The target is a bacterial ABM domain-containing protein, or possibly one domain of it. Its binding site here was a helical face and the strands beside it, and the binder was an antibody Fv.

Target sequence: MSVCRITTLTMKSKKGADDMVQNYVSTAASKFPEAEQLLQIRADDTTVIAISLYEDYAAMERADAQRNQSIDTNNDIESVDKKVGTVELNHS

Starting Fv: VH: QVQLQQSGPRLVRPSQTLSLTCAISGDSITAGLYSYSWIRQSPSRGLEWLGRTIVAPFRYNDYAVSVKSRITVNPDTSRNQFTLQLNSVTPEDTALYYCARRNTNSIRYVFEYWGQGTLVTVSS VL: QSALTQPASVSGSPGQSITISCTGTSSDIGDLDQVTWYQQHPDKAPKVLLYNVSKRPSGVSSRFSGSKSGNTASLTISGLQAEDQADYHCSSAADPANVVFGGGTKLTVL

Predicted starting complex, target first:
Amino acid sequence: MSVCRITTLTMKSKKGADDMVQNYVSTAASKFPEAEQLLQIRADDTTVIAISLYEDYAAMERADAQRNQSIDTNNDIESVDKKVGTVELNHS
Amino acid sequence: QVQLQQSGPRLVRPSQTLSLTCAISGDSITAGLYSYSWIRQSPSRGLEWLGRTIVAPFRYNDYAVSVKSRITVNPDTSRNQFTLQLNSVTPEDTALYYCARRNTNSIRYVFEYWGQGTLVTVSS
Amino acid sequence: QSALTQPASVSGSPGQSITISCTGTSSDIGDLDQVTWYQQHPDKAPKVLLYNVSKRPSGVSSRFSGSKSGNTASLTISGLQAEDQADYHCSSAADPANVVFGGGTKLTVL
Repeated sequence: MSVCRITTLTMKSKKGADDMVQNYVSTAASKFPEAEQLLQIRADDTTVIAISLYEDYAAMERADAQRNQSIDTNNDIESVDKKVGTVELNHS
Repeated sequence: QVQLQQSGPRLVRPSQTLSLTCAISGDSITAGLYSYSWIRQSPSRGLEWLGRTIVAPFRYNDYAVSVKSRITVNPDTSRNQFTLQLNSVTPEDTALYYCARRNTNSIRYVFEYWGQGTLVTVSS
Repeated sequence: QSALTQPASVSGSPGQSITISCTGTSSDIGDLDQVTWYQQHPDKAPKVLLYNVSKRPSGVSSRFSGSKSGNTASLTISGLQAEDQADYHCSSAADPANVVFGGGTKLTVL
């Protein structure tokens, strides 16, 4: 059963958001090889949303070590909101 | 204070089903993002993770390959507990069984809370 | 993954330092920092001693330290005390859907 993780990051500054997006774009595909899809969305100057799809919960959780380490070590993050759900429709 | 309290029979005959219960107090099994595991300990194999259930945000289970064909872990949210069922037991399933909880939304990959342990003997 | 490799036993005298090793594969230990050490006294459940290789939870003495080199994690206990006599287990949650443990190490304080 495919699962989706949605992470909303509120950054302390626009520069912090810019830097995070740049780093994610350049590294995410290699850091998260089990992801079926990776989206990163710049919602505003300080809000970044990452959406990722995985084959199942276990695949998502195996990716969590890289994800959590990146979040924990980033001093420019103001807040993090995580939602996890089942994918009820995937159309492309 | 979160506590995990185990119950269940301590003697099971070969080929029968081993059933254990772990009751959670101080927190709801549906609260937060937690996984609830069964882990057993024997002199020959040490600690061995058997499987888990995740209740929130949706129900999901994972089982160790070594027991996957025989194990079921079920939450019972109305009683705030979860169970282990291990089918077709042999004397090699004799062990001290623990339940344990881990926060799945934490960078700490630890079992922070453990039950008291239940020594289960599989013998004719 | 099968069990991680630990020595079956180690011993030391009060005041000395001892080190317990935990060796696995690159996927279990080398690539990620998902190594946890547990202390287990007789007739007690395991208790978290170190997480993420080297981090101490609140209330754990600074005499306990951890490190990793290649595929081997190490627990060091300095200033050995009688109450340190216990079993010590390492684990890897690099795959949180398949947690693996070492075989355990019995520490004897002489």

In the starting model, VH CDR-H2 covered target Y57 and the strand residues V3, V84 and T86. CDR-H3 reached target E61, N68, D72 and K82, while VL lay against A58, R62, A65 and Q66 on the helical face. Numbering is sequential along each chain and follows no antibody scheme.

All structures and outcomes here were predicted by computation, and none was measured in an assay. Each variant was made from, and compared with, the parent sequence, meaning the best design up to that point.

## VH R108Y

VH R108, in CDR-H3, had no consistent contact with the target. With tyrosine in its place the modelled interaction got stronger, and the edit was kept. The new side chain lay against target D72 and hydrogen-bonded to it. That gain probably outweighed the loss of the VH Y109 hydrogen bond to target N68 and of VL Q34 packing against target A65.

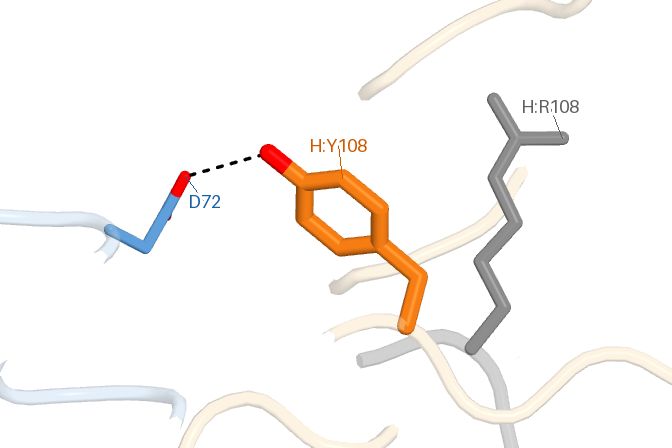
VH R108Y beside target D72, with the old side chain in gray, the new one in orange and the target in blue. Dashes in these pictures mark polar contacts in a single prediction; the discussion ignores those that don't recur across predictions.

## VL K55H

This edit put histidine in place of VL K55, a CDR-L2 lysine that formed a salt bridge with target D72. It was strongly disfavored by the calculation. The variant could not be placed on the target with confidence, but a shorter, mostly neutral histidine would be unlikely to preserve the ion pair.

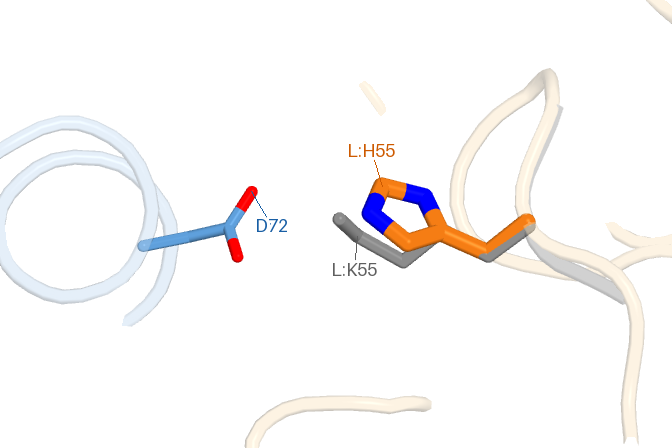
VL K55H near target D72, with the variant laid onto the pose of the parent sequence.

## VH I107Q

VH I107, in CDR-H3, rested against target N68 and D72. Changing it to glutamine was expected to reduce affinity. No reliable pose emerged, so the explanation is tentative: although both target residues are polar, their carbon atoms may have been better served by a hydrophobic neighbor than by an amide.

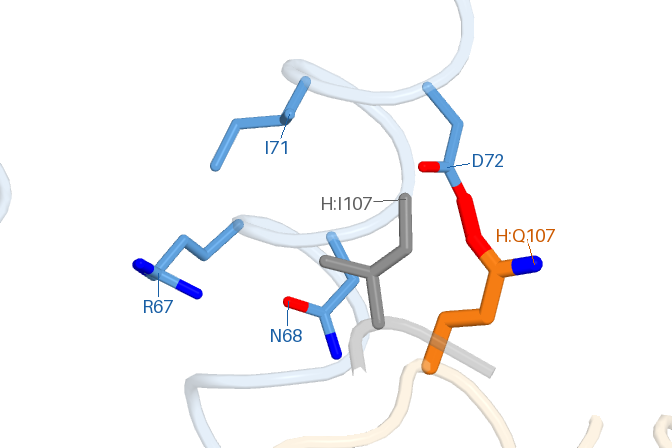
VH I107Q among target R67, N68, I71 and D72.

## VL L32Y

In CDR-L1, VL L32 touched target A65, Q66 and Q69. Tyrosine here was computed to be favorable and joined the parent sequence. It touched only A65 and Q66, and VH Y109 gained a hydrogen bond to target D64. VH Y60 lost its packing against target A58, and VL D33 lost a hydrogen bond to target Q69. A broad ring may have suited the flat surface around the small alanine.

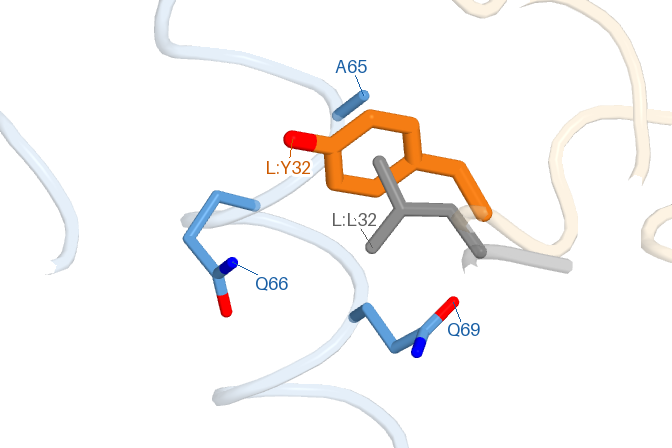
VL L32Y against target A65, Q66 and Q69.

## VL N52R

VL N52, in CDR-L2, donated a hydrogen bond to target D72. When it became arginine, the modelled interaction got weaker. The arginine did pack against D72 and form a salt bridge, and VH Y109 regained its bond to target N68, but VH Y108 no longer packed against D72. The longer side chain probably competed for an aspartate that was already well surrounded.

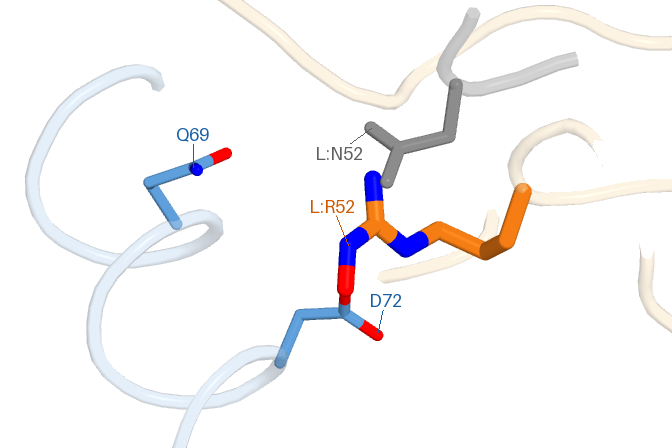
VL N52R with target Q69 and D72.

## VH Y109D

Aspartate replaced VH Y109, the CDR-H3 tyrosine that leaned on target D64 and hydrogen-bonded to it. The edit was computed to be highly unfavorable. There was no trustworthy pose to inspect, but removing the ring and bringing a carboxylate toward D64 would plausibly cost packing and add repulsion together.

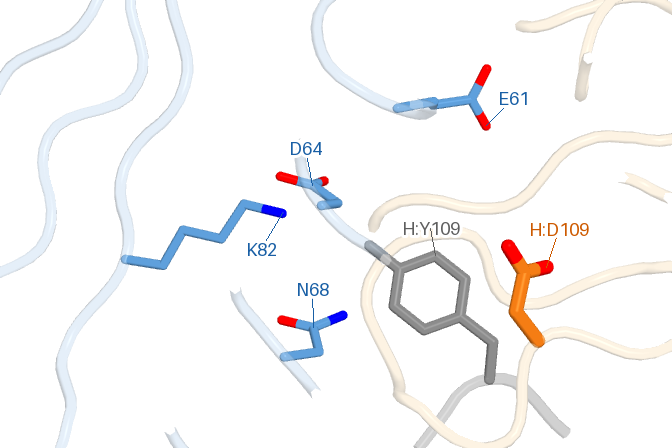
VH Y109D with target E61, D64, N68 and K82.

## VL Q34D

VL Q34, in CDR-L1, only grazed target N68. Aspartate at this position was disfavored by the calculation. It found no stable partner, and two hydrogen bonds disappeared: VH Y109 to target D64, and the backbone bond between VL D33 and target Q69. The glutamine may have mattered mainly by holding its neighbors in position.

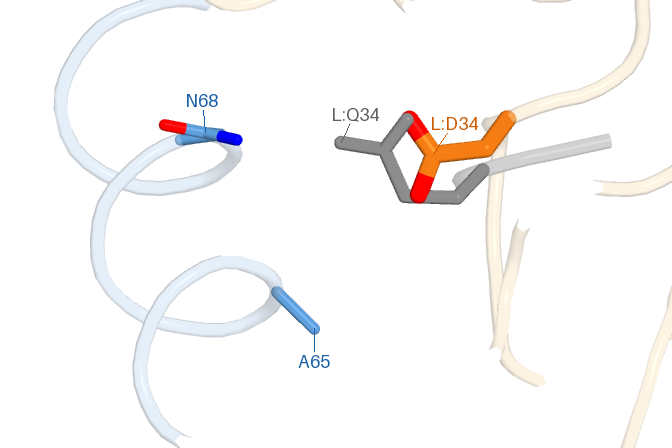
VL Q34D near target A65 and N68.

## VH I107H

In the parent sequence, VH I107 now packed against target I71 as well as N68 and D72. Histidine made the modelled interaction much weaker. It still touched N68 and D72 and added a hydrogen bond to D72, but it missed I71, and VH Y108 lost both its bond and its packing with D72. The new polar contact apparently came at the expense of a better arrangement.

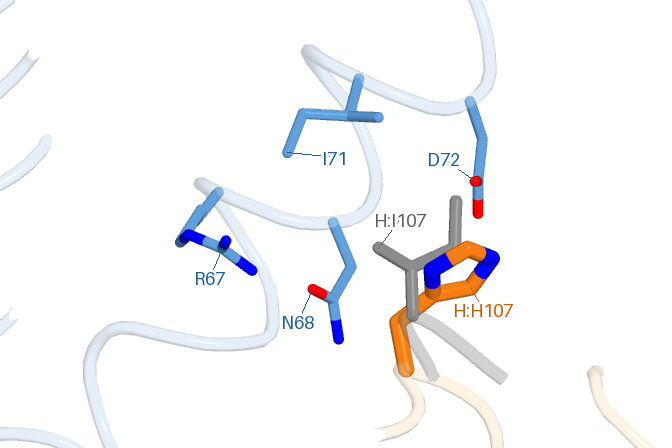
VH I107H beside target R67, N68, I71 and D72.

## VH Y60M

VH Y60, in CDR-H2, lay against target Y57. The change to methionine was expected to reduce affinity sharply. Methionine still reached Y57, and the only contact lost was the backbone hydrogen bond between VL D33 and target Q69, which hardly explains so large an effect. Perhaps a flexible chain could not reproduce the fit of one aromatic ring against another.

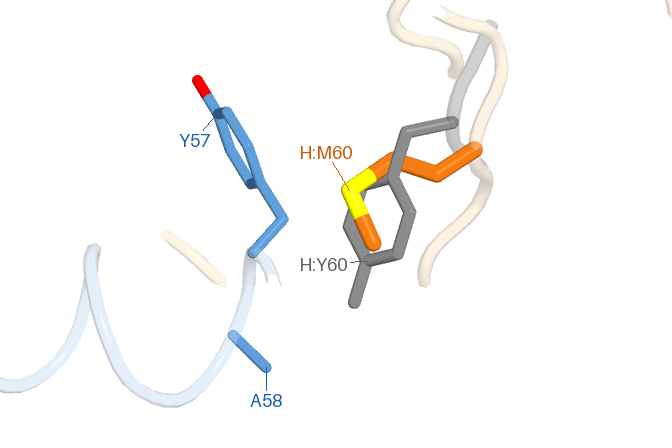
VH Y60M with target Y57 and A58.

## VH I107N

This variant carried asparagine in place of VH I107, which contacted target N68, I71 and D72. The calculation disfavored it heavily. Its pose was too uncertain to interpret. Since asparagine is not much smaller than isoleucine, the loss of hydrophobic surface seemed the likeliest cause.

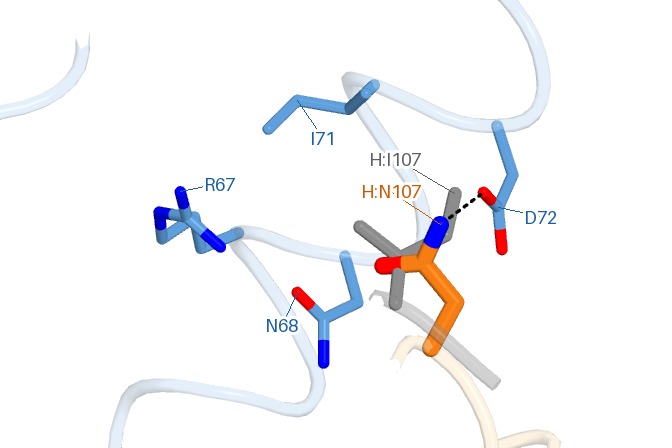
VH I107N near target R67, N68, I71 and D72.

## VL A93F

VL A93, in CDR-L3, made no lasting contact with the target. Phenylalanine was favored by the calculation and was carried forward. It made no lasting contact either, but VH Y109 switched its hydrogen bond from target D64 to N68, and VL D33 gained one to target Q69. The ring may have adjusted the loops by filling space within the Fv, though the contacts leave the cause open.

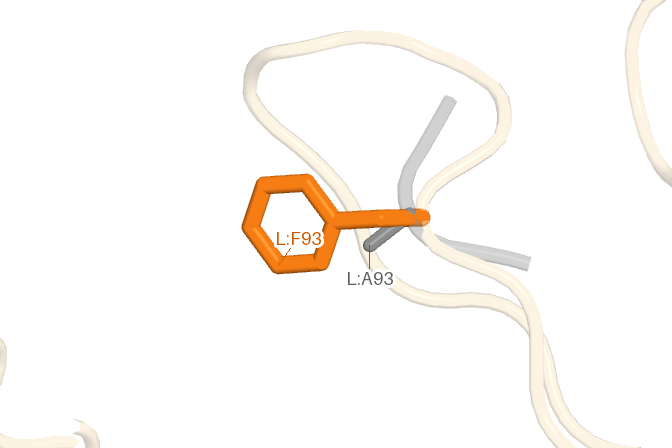
VL A93F, with no target residue close enough to be drawn.

## VH T104D and N105L

Two CDR-H3 edits came together, VH T104D and N105L, at residues that each made a hydrogen bond involving backbone with target K82. The pair was expected to enhance affinity, and both entered the parent sequence.

VH D104 kept the backbone bond, although its charge sat close to that of target E61, and VH L105 packed against K82. VH L33 moved from target K82 to V84, while VH Y109 returned from target N68 to D64. Leucine against the lysine's aliphatic stem may have offset some repulsion, but neither edit was tried alone, so neither can take the credit.

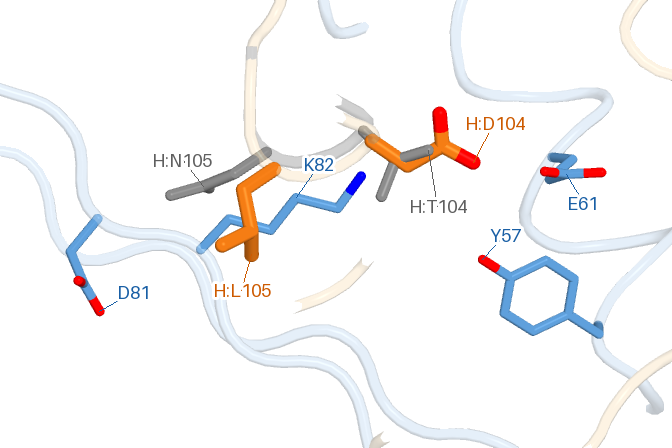
VH T104D and N105L with target Y57, E61, D81 and K82.

## VH I107R

Arginine was substituted for VH I107, still seated against target N68, I71 and D72. The modelled interaction became far weaker. Yet arginine touched all three, adding a salt bridge to D72 and a backbone hydrogen bond with N68. Elsewhere, VH R102 paired with target E61, and VL D33 lost its bonds to target Q69 as VL D31 gained one. These contacts do not account for the result; the cost of burying a large charged group might.

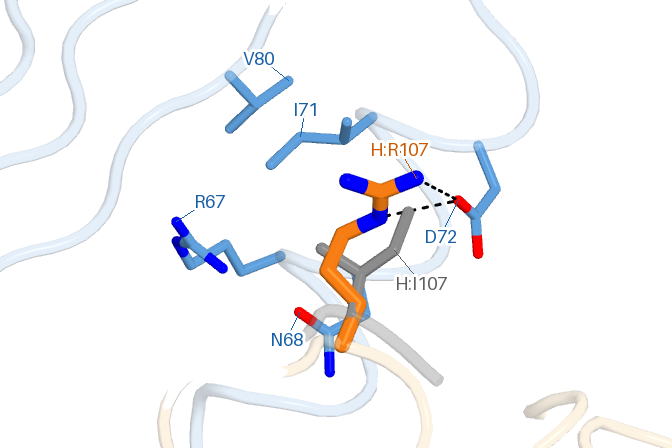
VH I107R among target R67, N68, I71, D72 and V80.

## VH I54M

VH I54, in CDR-H2, was another neighbor of target Y57. Methionine left the modelled interaction essentially unchanged, and the parent sequence kept isoleucine. The Y57 contact persisted, VH R102 gained a salt bridge to target E61, and VL P96 traded target R62 for D64. Either hydrophobic shape seemed adequate here.

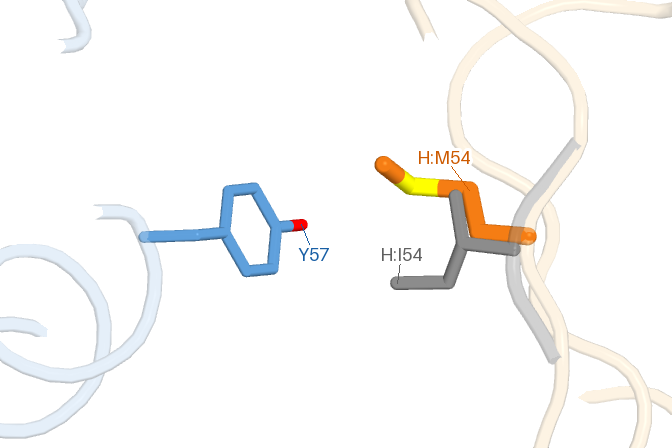
VH I54M against target Y57.

## VL D33S

VL D33, in CDR-L1, engaged target Q69 through packing and through backbone and side-chain hydrogen bonds. Serine was computed to be favorable and was retained, even though it had no steady contact with the target. In CDR-L3, VL D95 gained packing against target R62, and VL P96 against target D64. VH Y109 bonded to target N68 and let go of D64 and K82. Removing a negative charge near an acidic helical face may have helped, as may the resettling of the loops.

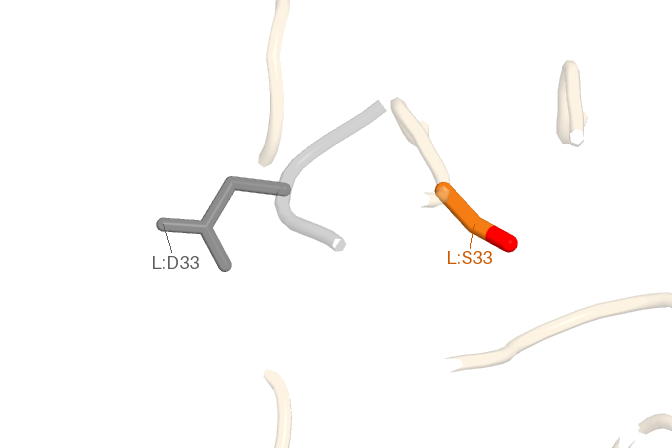
VL D33S, with the old binder laid onto the new pose and no target residue close enough to be drawn.

## VH I107L

Leucine replaced VH I107 at its contact with target N68, I71 and D72. The edit was computed to be about neutral, so the parent sequence stood. Leucine touched the same three residues. Set beside glutamine, histidine, asparagine and arginine, this suggested that aliphatic character mattered more than where the side chain branched.

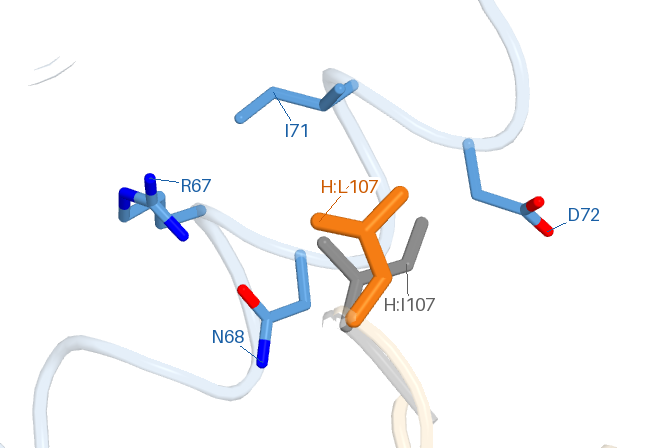
VH I107L with target R67, N68, I71 and D72.

## The best design and the target's preferences

The best design was the variant that added VL D33S to VH R108Y, T104D and N105L and VL L32Y and A93F. Its modelled interaction was far stronger than that of the starting Fv, and its interface was predicted with confidence.

Final Fv: VH: QVQLQQSGPRLVRPSQTLSLTCAISGDSITAGLYSYSWIRQSPSRGLEWLGRTIVAPFRYNDYAVSVKSRITVNPDTSRNQFTLQLNSVTPEDTALYYCARRNDLSIYYVFEYWGQGTLVTVSS VL: QSALTQPASVSGSPGQSITISCTGTSSDIGDYSQVTWYQQHPDKAPKVLLYNVSKRPSGVSSRFSGSKSGNTASLTISGLQAEDQADYHCSSFADPANVVFGGGTKLTVL

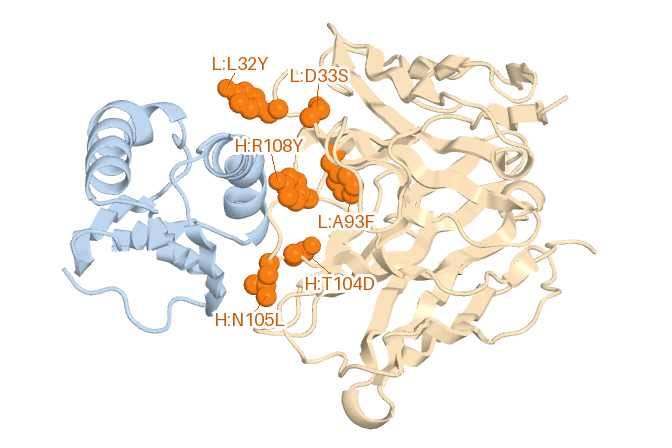
The whole final complex, with the target in pale blue, the binder in pale orange and side chains that differ from the start as orange spheres.

Around target N68, I71 and D72, the predictions favored isoleucine or leucine at VH 107, followed by tyrosines at VH 108 and 109, which could both pack and hydrogen-bond. Target D72 was also served by a hydrogen bond from VL N52 and a salt bridge from VL K55, each preferred to its one tested replacement.

At target Y57, they favored tyrosine at VH 60 and accepted isoleucine or methionine at VH 54. Tyrosine was also preferred at VL 32, over target A65 and Q66, and VH D104 with L105 was favored as a pair beside target K82. Away from direct contact, phenylalanine was preferred at VL 93 and serine at VL 33. VH F58 covered the target's strands and VH R52 paired with target E61, although neither was varied.

The calculations argued against polar or charged side chains at VH 107, aspartate at VH 109 or VL 34, methionine at VH 60, histidine at VL 55 and arginine at VL 52. An extra hydrogen bond or salt bridge to target D72 was not enough to raise predicted affinity, probably because the packing around that residue mattered more.